User: Which surface does this minibinder cover on its target, a CheY-like response regulator receiver domain from Desulfatibacillum?

Target: MALEWTVLIVDDEGPIRSSLSDFLEDDGFITIQADSAEEGLSVVKNNPEINAAVVDIRLPGEDGNAFILQAHAIRPDMKFIIYTGSTDYSLPASVRKAGVDPAQVLHKPLQDIATLTAAIRRALGETD

Starting binder: DKMEVFIFRFGGVVVIVVIYDGITYFYVRESEDGDDDVVRFQVVVYDKDGNPLFLLYIKVRRR

Co-folded model of the target and the binder:
């Protein structure tokens, strides 16, 4: 049986969110989309199968740091990849304590979108 | 800032139009790969100074 991870994508830019979803599904992931931190938290609460989230920091309303901290409180085993266009982003100590290390912070744009899937699989404990 | 993406098909040609921050980008691709029903493109959106901003993965059905 092949592992089939479920990944939540939290990003308010529809074309970017759709692009990420299409690529991850082509790479064998199941995806769920949210366009805000608030929607993302509702999705986390209602979908225990979610293994990881790809999170943009700049969101309308609450930002991605707030999402990660609250989602971590609900699902401590959930993994997070930050995918952000903020060139000056510094990983807060609180988010690092929630299990996000600097290798899980990716900056837009990637040169190859496969870098994202590799980061997700590494965070989920896949070797090779 | 809002990004808009439009895809137009004209036989074997796909035109991808990206509008971001008041700038319009055009990508024209010929559909030369006949193996699959779906053709896949990666396009990079640049700012006015030529710096890359976004990478988009776009799937287009050949039909």

Reply: It covers a helix bearing target P15, I16, S19, D22, F23 and D26, plus the stretch around P109 to I113. Binder strands 1 and 5 supply most contacts, and binder R40 and K59 form salt bridges with target D26. All structures and outcomes here are computed, not measured.

User: The first trial changes binder D to S at position 1 and L to F at position 55. D1 grazes target E13, and L55 rests against target D112 and I113. What happens?

Reply: The pair is predicted to be tolerated, without gain, so the parent, meaning the best design so far, stays. S1 hydrogen-bonds to the backbone of target G14, while F55 keeps only I113. Gains and losses may cancel.

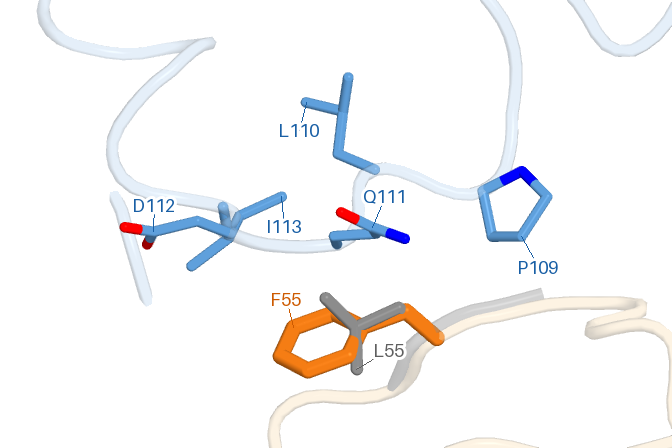
L to F at position 55 near target P109 to I113, with the old side chain gray, the new orange and target residues blue. Throughout, dashed lines are the polar contacts of just the one model drawn; only those that persist from model to model count as bonds in the text.

User: What about D to L at position 1, near target E13, and L to K at position 56, which touches target I16?

Reply: That scores below the parent. No reliable placement emerges, but a charge may sit poorly against nonpolar I16.

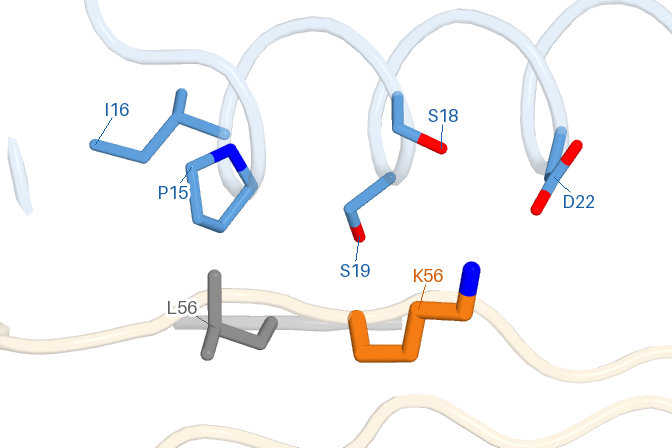
L to K at position 56, near target P15, I16 and S19.

User: Next come D to T at position 1, M to Q at 3, R to Q at 40 and L to V at 56. M3 contacts target E13, P15 and I16, and R40 pairs with D26.

Reply: These are predicted to be harmful, leaving the binding geometry uncertain. Removing a salt bridge and nonpolar contact could both contribute.

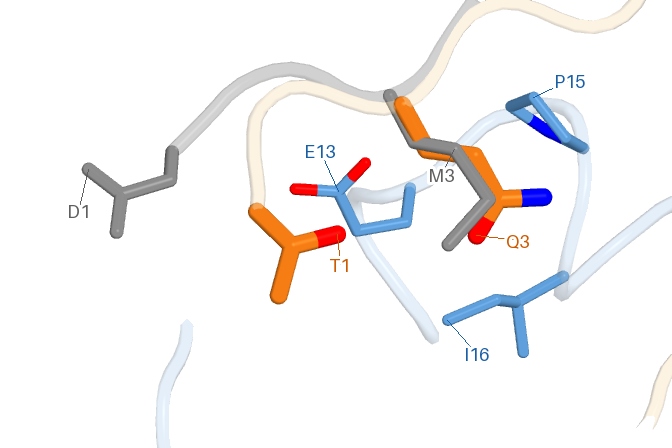
M to Q at position 3 and D to T at 1, overlaid on the parent's pose by target E13, P15 and I16.

User: And D to S at position 1, M to I at 3, F to K at 8 and F to D at 10? The first two lie by target E13; neither phenylalanine steadily touches the target.

Reply: This comes out far ahead in the prediction and becomes the parent. I3 lies against target E13, P15 and I16, binder Q42 gains a hydrogen bond to D112, and binder L56 leaves I16. Isoleucine may suit the strand and this largely nonpolar patch, but no substitution can be credited alone, and K8 and D10 make no lasting contact.

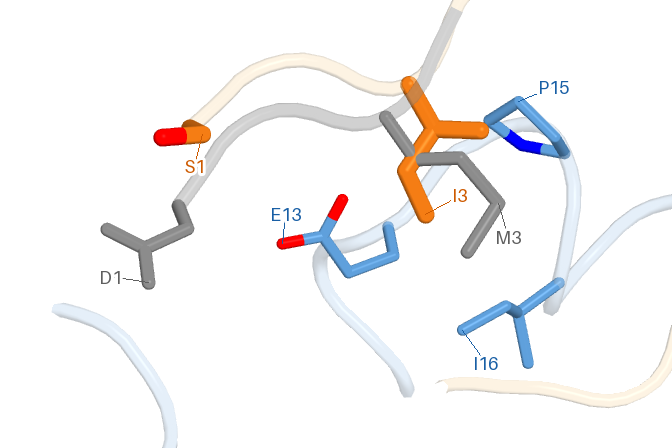
M to I at position 3 and D to S at 1, beside target E13, P15 and I16.

User: How about Q to R at position 42 and K to Y at 59? Q42 hydrogen-bonds to target D112 and the I113 backbone; K59 meets D22 and D26.

Reply: They are predicted to be very damaging. The complex is not reliably modelled, perhaps because two polar anchors change together.

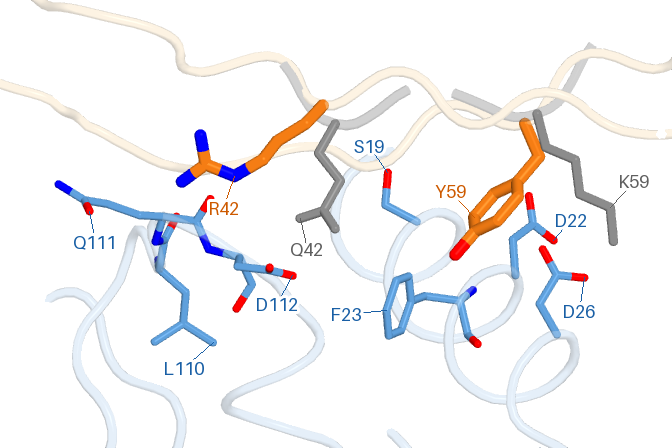
Q to R at position 42 and K to Y at 59, overlaid on the parent's pose by target D22, D26 and D112.

User: Take V to I at position 17, Y to V at 20, E to P at 30 and L to F at 55. Only L55 has steady contacts, with target L110, D112 and I113.

Reply: The variant scores far below the parent, with no dependable docking. Proline might disrupt strand 3, though its effect is not isolated.

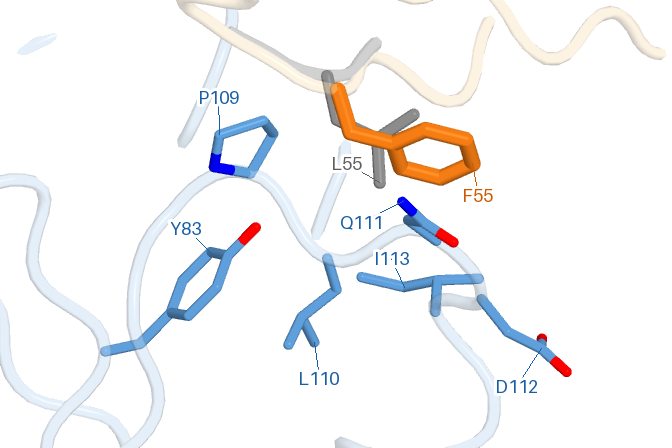
L to F at position 55, near target Y83 and P109 to I113.

User: What of S to H at position 1, Q to R at 42, F to N at 54 and L to S at 56? Their target partners include E13, D112, I16 and P15, respectively.

Reply: It falls far behind in the prediction, and its placement is unclear. Polar side chains probably cover P15 and I16 poorly.

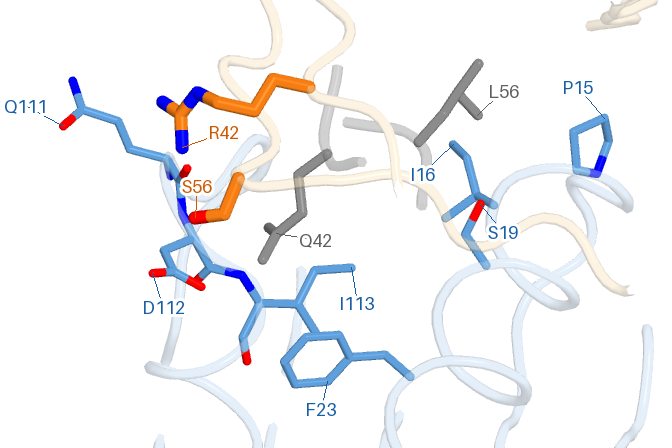
Q to R at position 42 and L to S at 56, overlaid on the parent's pose by target P15, I16 and D112.

User: And S to Q at position 1 with I to V at 3, where isoleucine covers target E13, P15 and I16?

Reply: The pair is predicted to be very harmful. Valine may reach less of that patch, but there is no trustworthy structure to explain so large a drop.

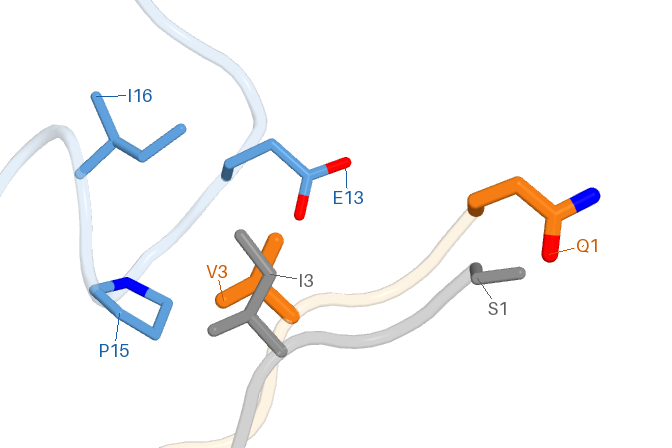
I to V at position 3 and S to Q at 1, beside target E13, P15 and I16.

User: Consider L to Y at position 53 and L to M at 56. L53 brushes target P109, and L56 sits on P15.

Reply: This scores far below the parent. No convincing arrangement appears, so the cause stays open.

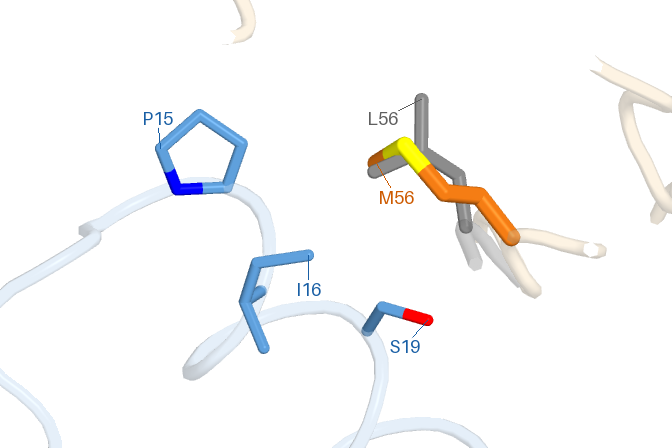
L to M at position 56, near target P15, I16 and S19.

User: What follows from L to E at position 55, against target L110, D112 and I113, and K to Q at 59, paired with D26?

Reply: A large predicted loss, with unresolved contacts. Adding an acid near D112 and removing a positive charge near D26 plausibly both hurt.

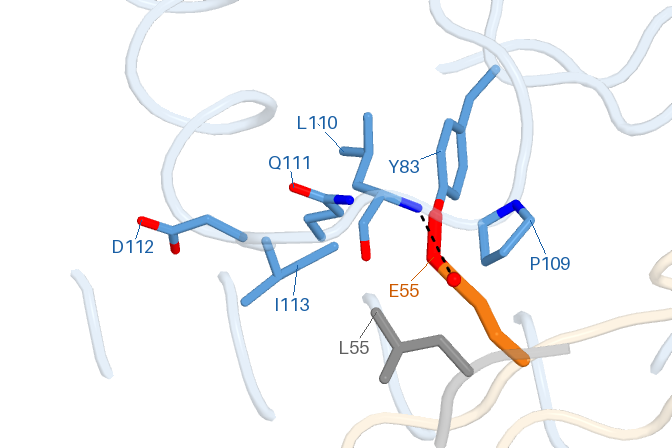
L to E at position 55, near target L110, D112 and I113.

User: Then S to D at position 1, I to F at 3, L to M at 55 and L to A at 56? L55 meets the target's L110 loop; the others lie around E13 and P15.

Reply: Together they are predicted to be severely damaging. The fit is uncertain, but reshaping several nonpolar contacts may spoil their match.

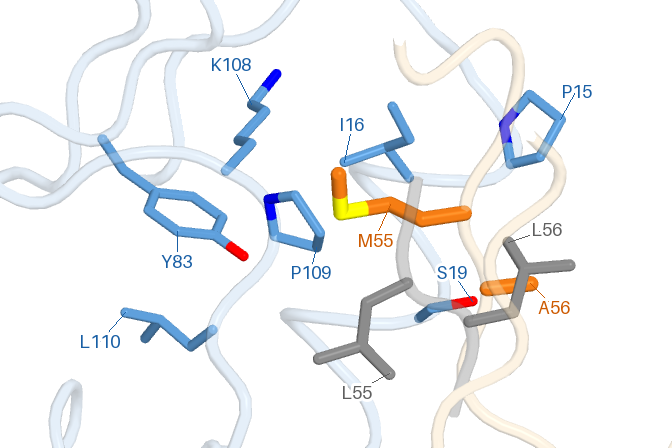
L to M at position 55 and L to A at 56, near target P15, I16 and L110.

User: How about Q to E at position 42, L to I at 53, F to R at 54 and Y to I at 57? The first three meet target D112, P109 and I16; Y57 spans S19, D22, F23, D26 and I113.

Reply: The prediction puts this far behind, without a settled complex. Losing tyrosine's broad contact and placing an acid by D112 are possible causes.

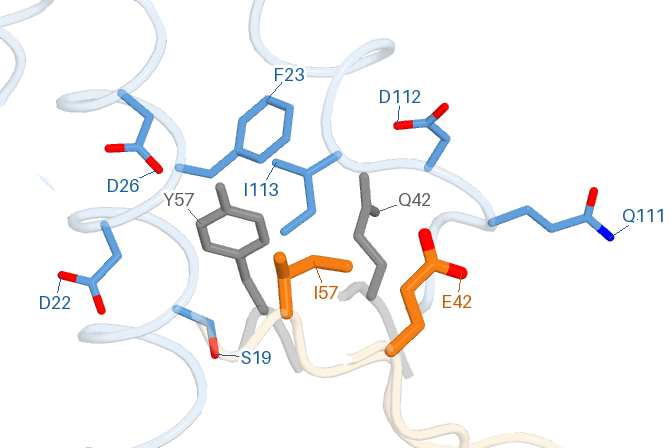
Y to I at position 57 and Q to E at 42, overlaid on the parent's pose by target F23, D26 and D112.

User: And V to N at position 44 with F to L at 54? V44 skims target L110, and F54 leans on I16.

Reply: The pair is predicted to be advantageous and is carried forward. N44 hydrogen-bonds to the backbone of target Q111, binder Y46 also bonds to Q111, and L54 keeps I16. The added bonds may secure the loop, though neither substitution is tested alone.

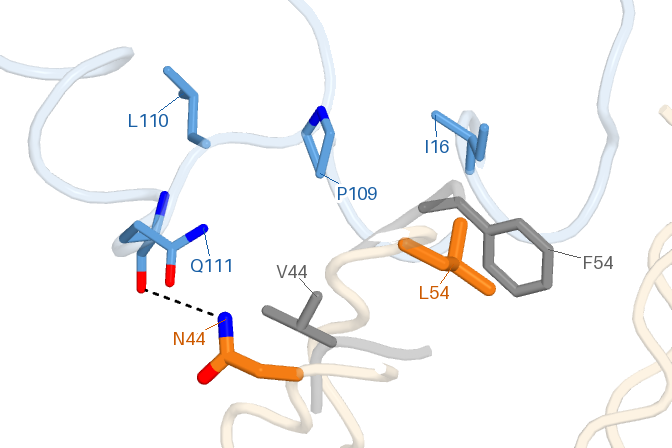
F to L at position 54 and V to N at 44, near target I16, L110 and Q111.

User: Next are R to F at position 29, Q to Y at 42, Y to R at 46 and L to F at 55. R29 has no steady partner; the rest hold target L110 to I113.

Reply: That scores far below the new parent. Y42 and R46 make only glancing contact, and F55 keeps just I113, suggesting the lost hydrogen bonds matter.

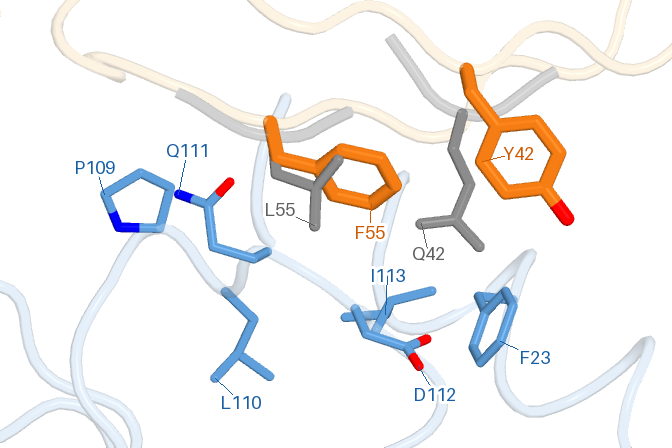
L to F at position 55 and Q to Y at 42, near target F23 and P109 to I113.

User: What about I to V at position 3, Q to N at 42, L to F at 55 and R to Q at 63? I3 covers target P15 and I16, Q42 and L55 share D112 and I113, and R63 lacks a steady partner.

Reply: This comes out behind in the prediction. V3 loses I16, N42 disengages, and F55 touches only I113. Valine and asparagine may be too short.

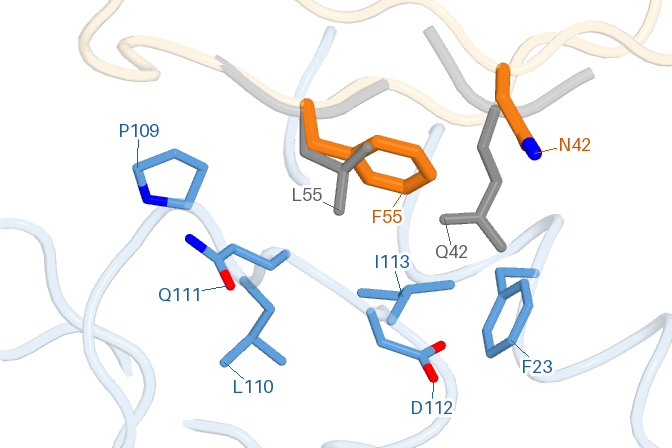
L to F at position 55 and Q to N at 42, near target F23, D112 and I113.

User: And D to P at position 37, off the interface, with L to F at 55, along target L110 to I113?

Reply: They are predicted to be harmful. F55 shifts to target P109, L110 and Q111, and binder Q42 loses its hydrogen bonds. The ring may disturb this region, but it is tolerated in the first trial, and proline could contribute.

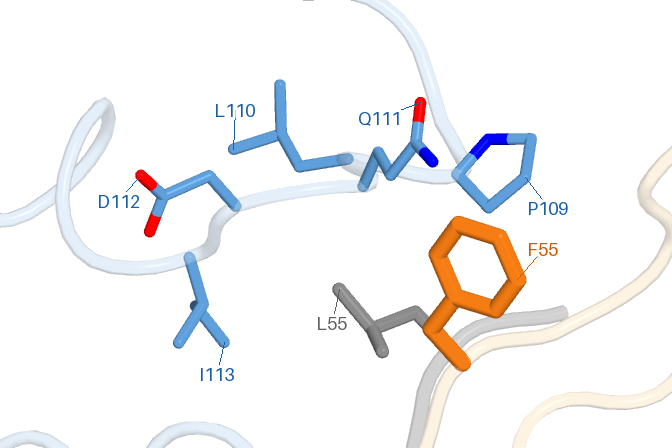
L to F at position 55, beside target P109 to I113.

User: Take N to F at position 44, L to F at 53, Y to F at 57 and K to L at 59. N44 bonds to target Q111, L53 grazes P109, and Y57 and K59 engage D26.

Reply: The variant scores far below the parent and cannot be placed reliably. Nonpolar replacements probably forfeit the bonds to D26.

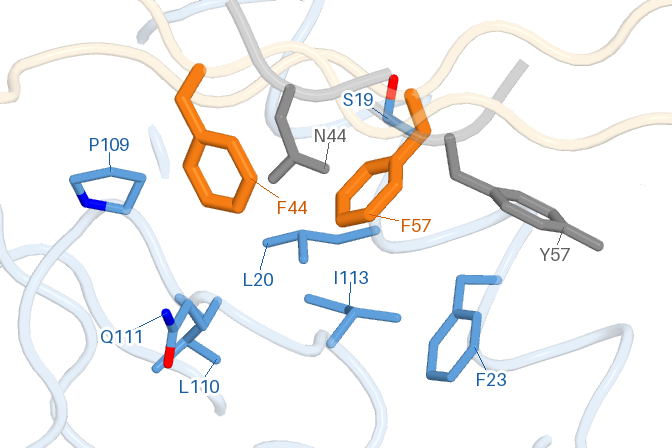
Y to F at position 57 and N to F at 44, near target S19, F23 and Q111.

User: How do S to R at position 1, V to T at 15, Q to N at 42 and K to E at 48 fare? S1 brushes target E13 and Q42 bonds to D112 and I113; the others lack steady contacts.

Reply: They finish far behind in the prediction. R1 forms a salt bridge with target E13 but approaches like-charged K108. N42 again disengages, and binder Y46 loses its bond to Q111, likely loosening the hold on that loop.

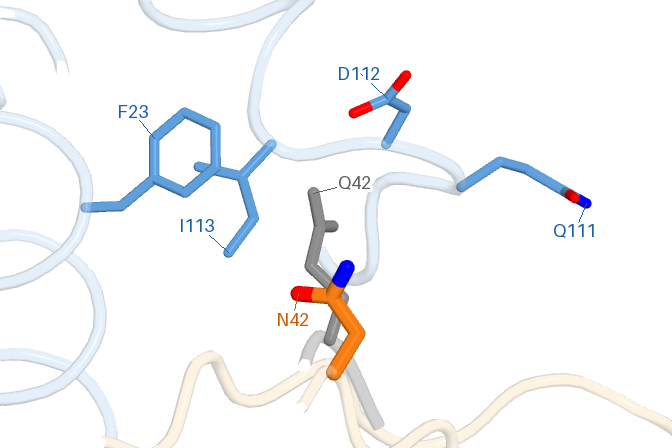
Q to N at position 42, near target F23, Q111, D112 and I113.

User: And I to V at position 3, R to F at 29, Q to K at 42 and R to K at 62? I3 meets target P15 and I16, Q42 meets D112 and I113, and neither arginine has a steady partner.

Reply: The set is predicted to be very damaging. V3 gains a backbone hydrogen bond to target E13 but loses I16, and K42 finds no lasting contact. Positive charge apparently cannot replace glutamine's amide.

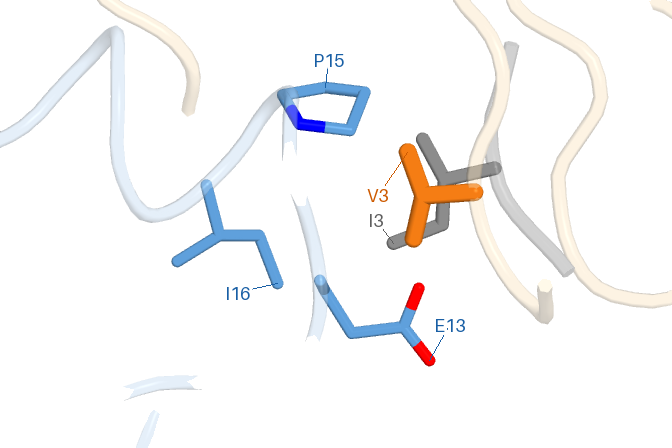
I to V at position 3, beside target E13, P15 and I16.

User: Which design is best overall, and what does this target want?

Reply: The best predicted design is: SKIEVFIKRDGGVVVIVVIYDGITYFYVRESEDGDDDVVRFQVNVYDKDGNPLLLLYIKVRRR

It scores far above the start, carrying S1, I3, K8, D10, N44 and L54.

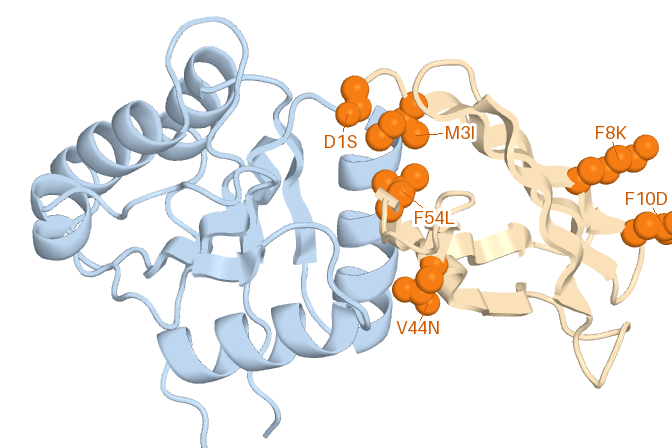
The final complex, target pale blue and binder pale orange, with side chains changed from the start as orange spheres.

The predictions favor nonpolar cover for target P15 and I16, from binder I3, V5, L54 and L56. Around target D22 and D26, they favor tyrosine at 57 and positive charges at 40 and 59. Along target L110 to I113, they favor leucine at 55 and hydrogen bonds from Q42, N44 and Y46.

They argue against replacing Q42, shortening I3, putting polar residues at 54 to 56, or removing the partners of target D26, and phenylalanine at 55 never accompanies a gain. Since every trial combines substitutions, these preferences remain inferences.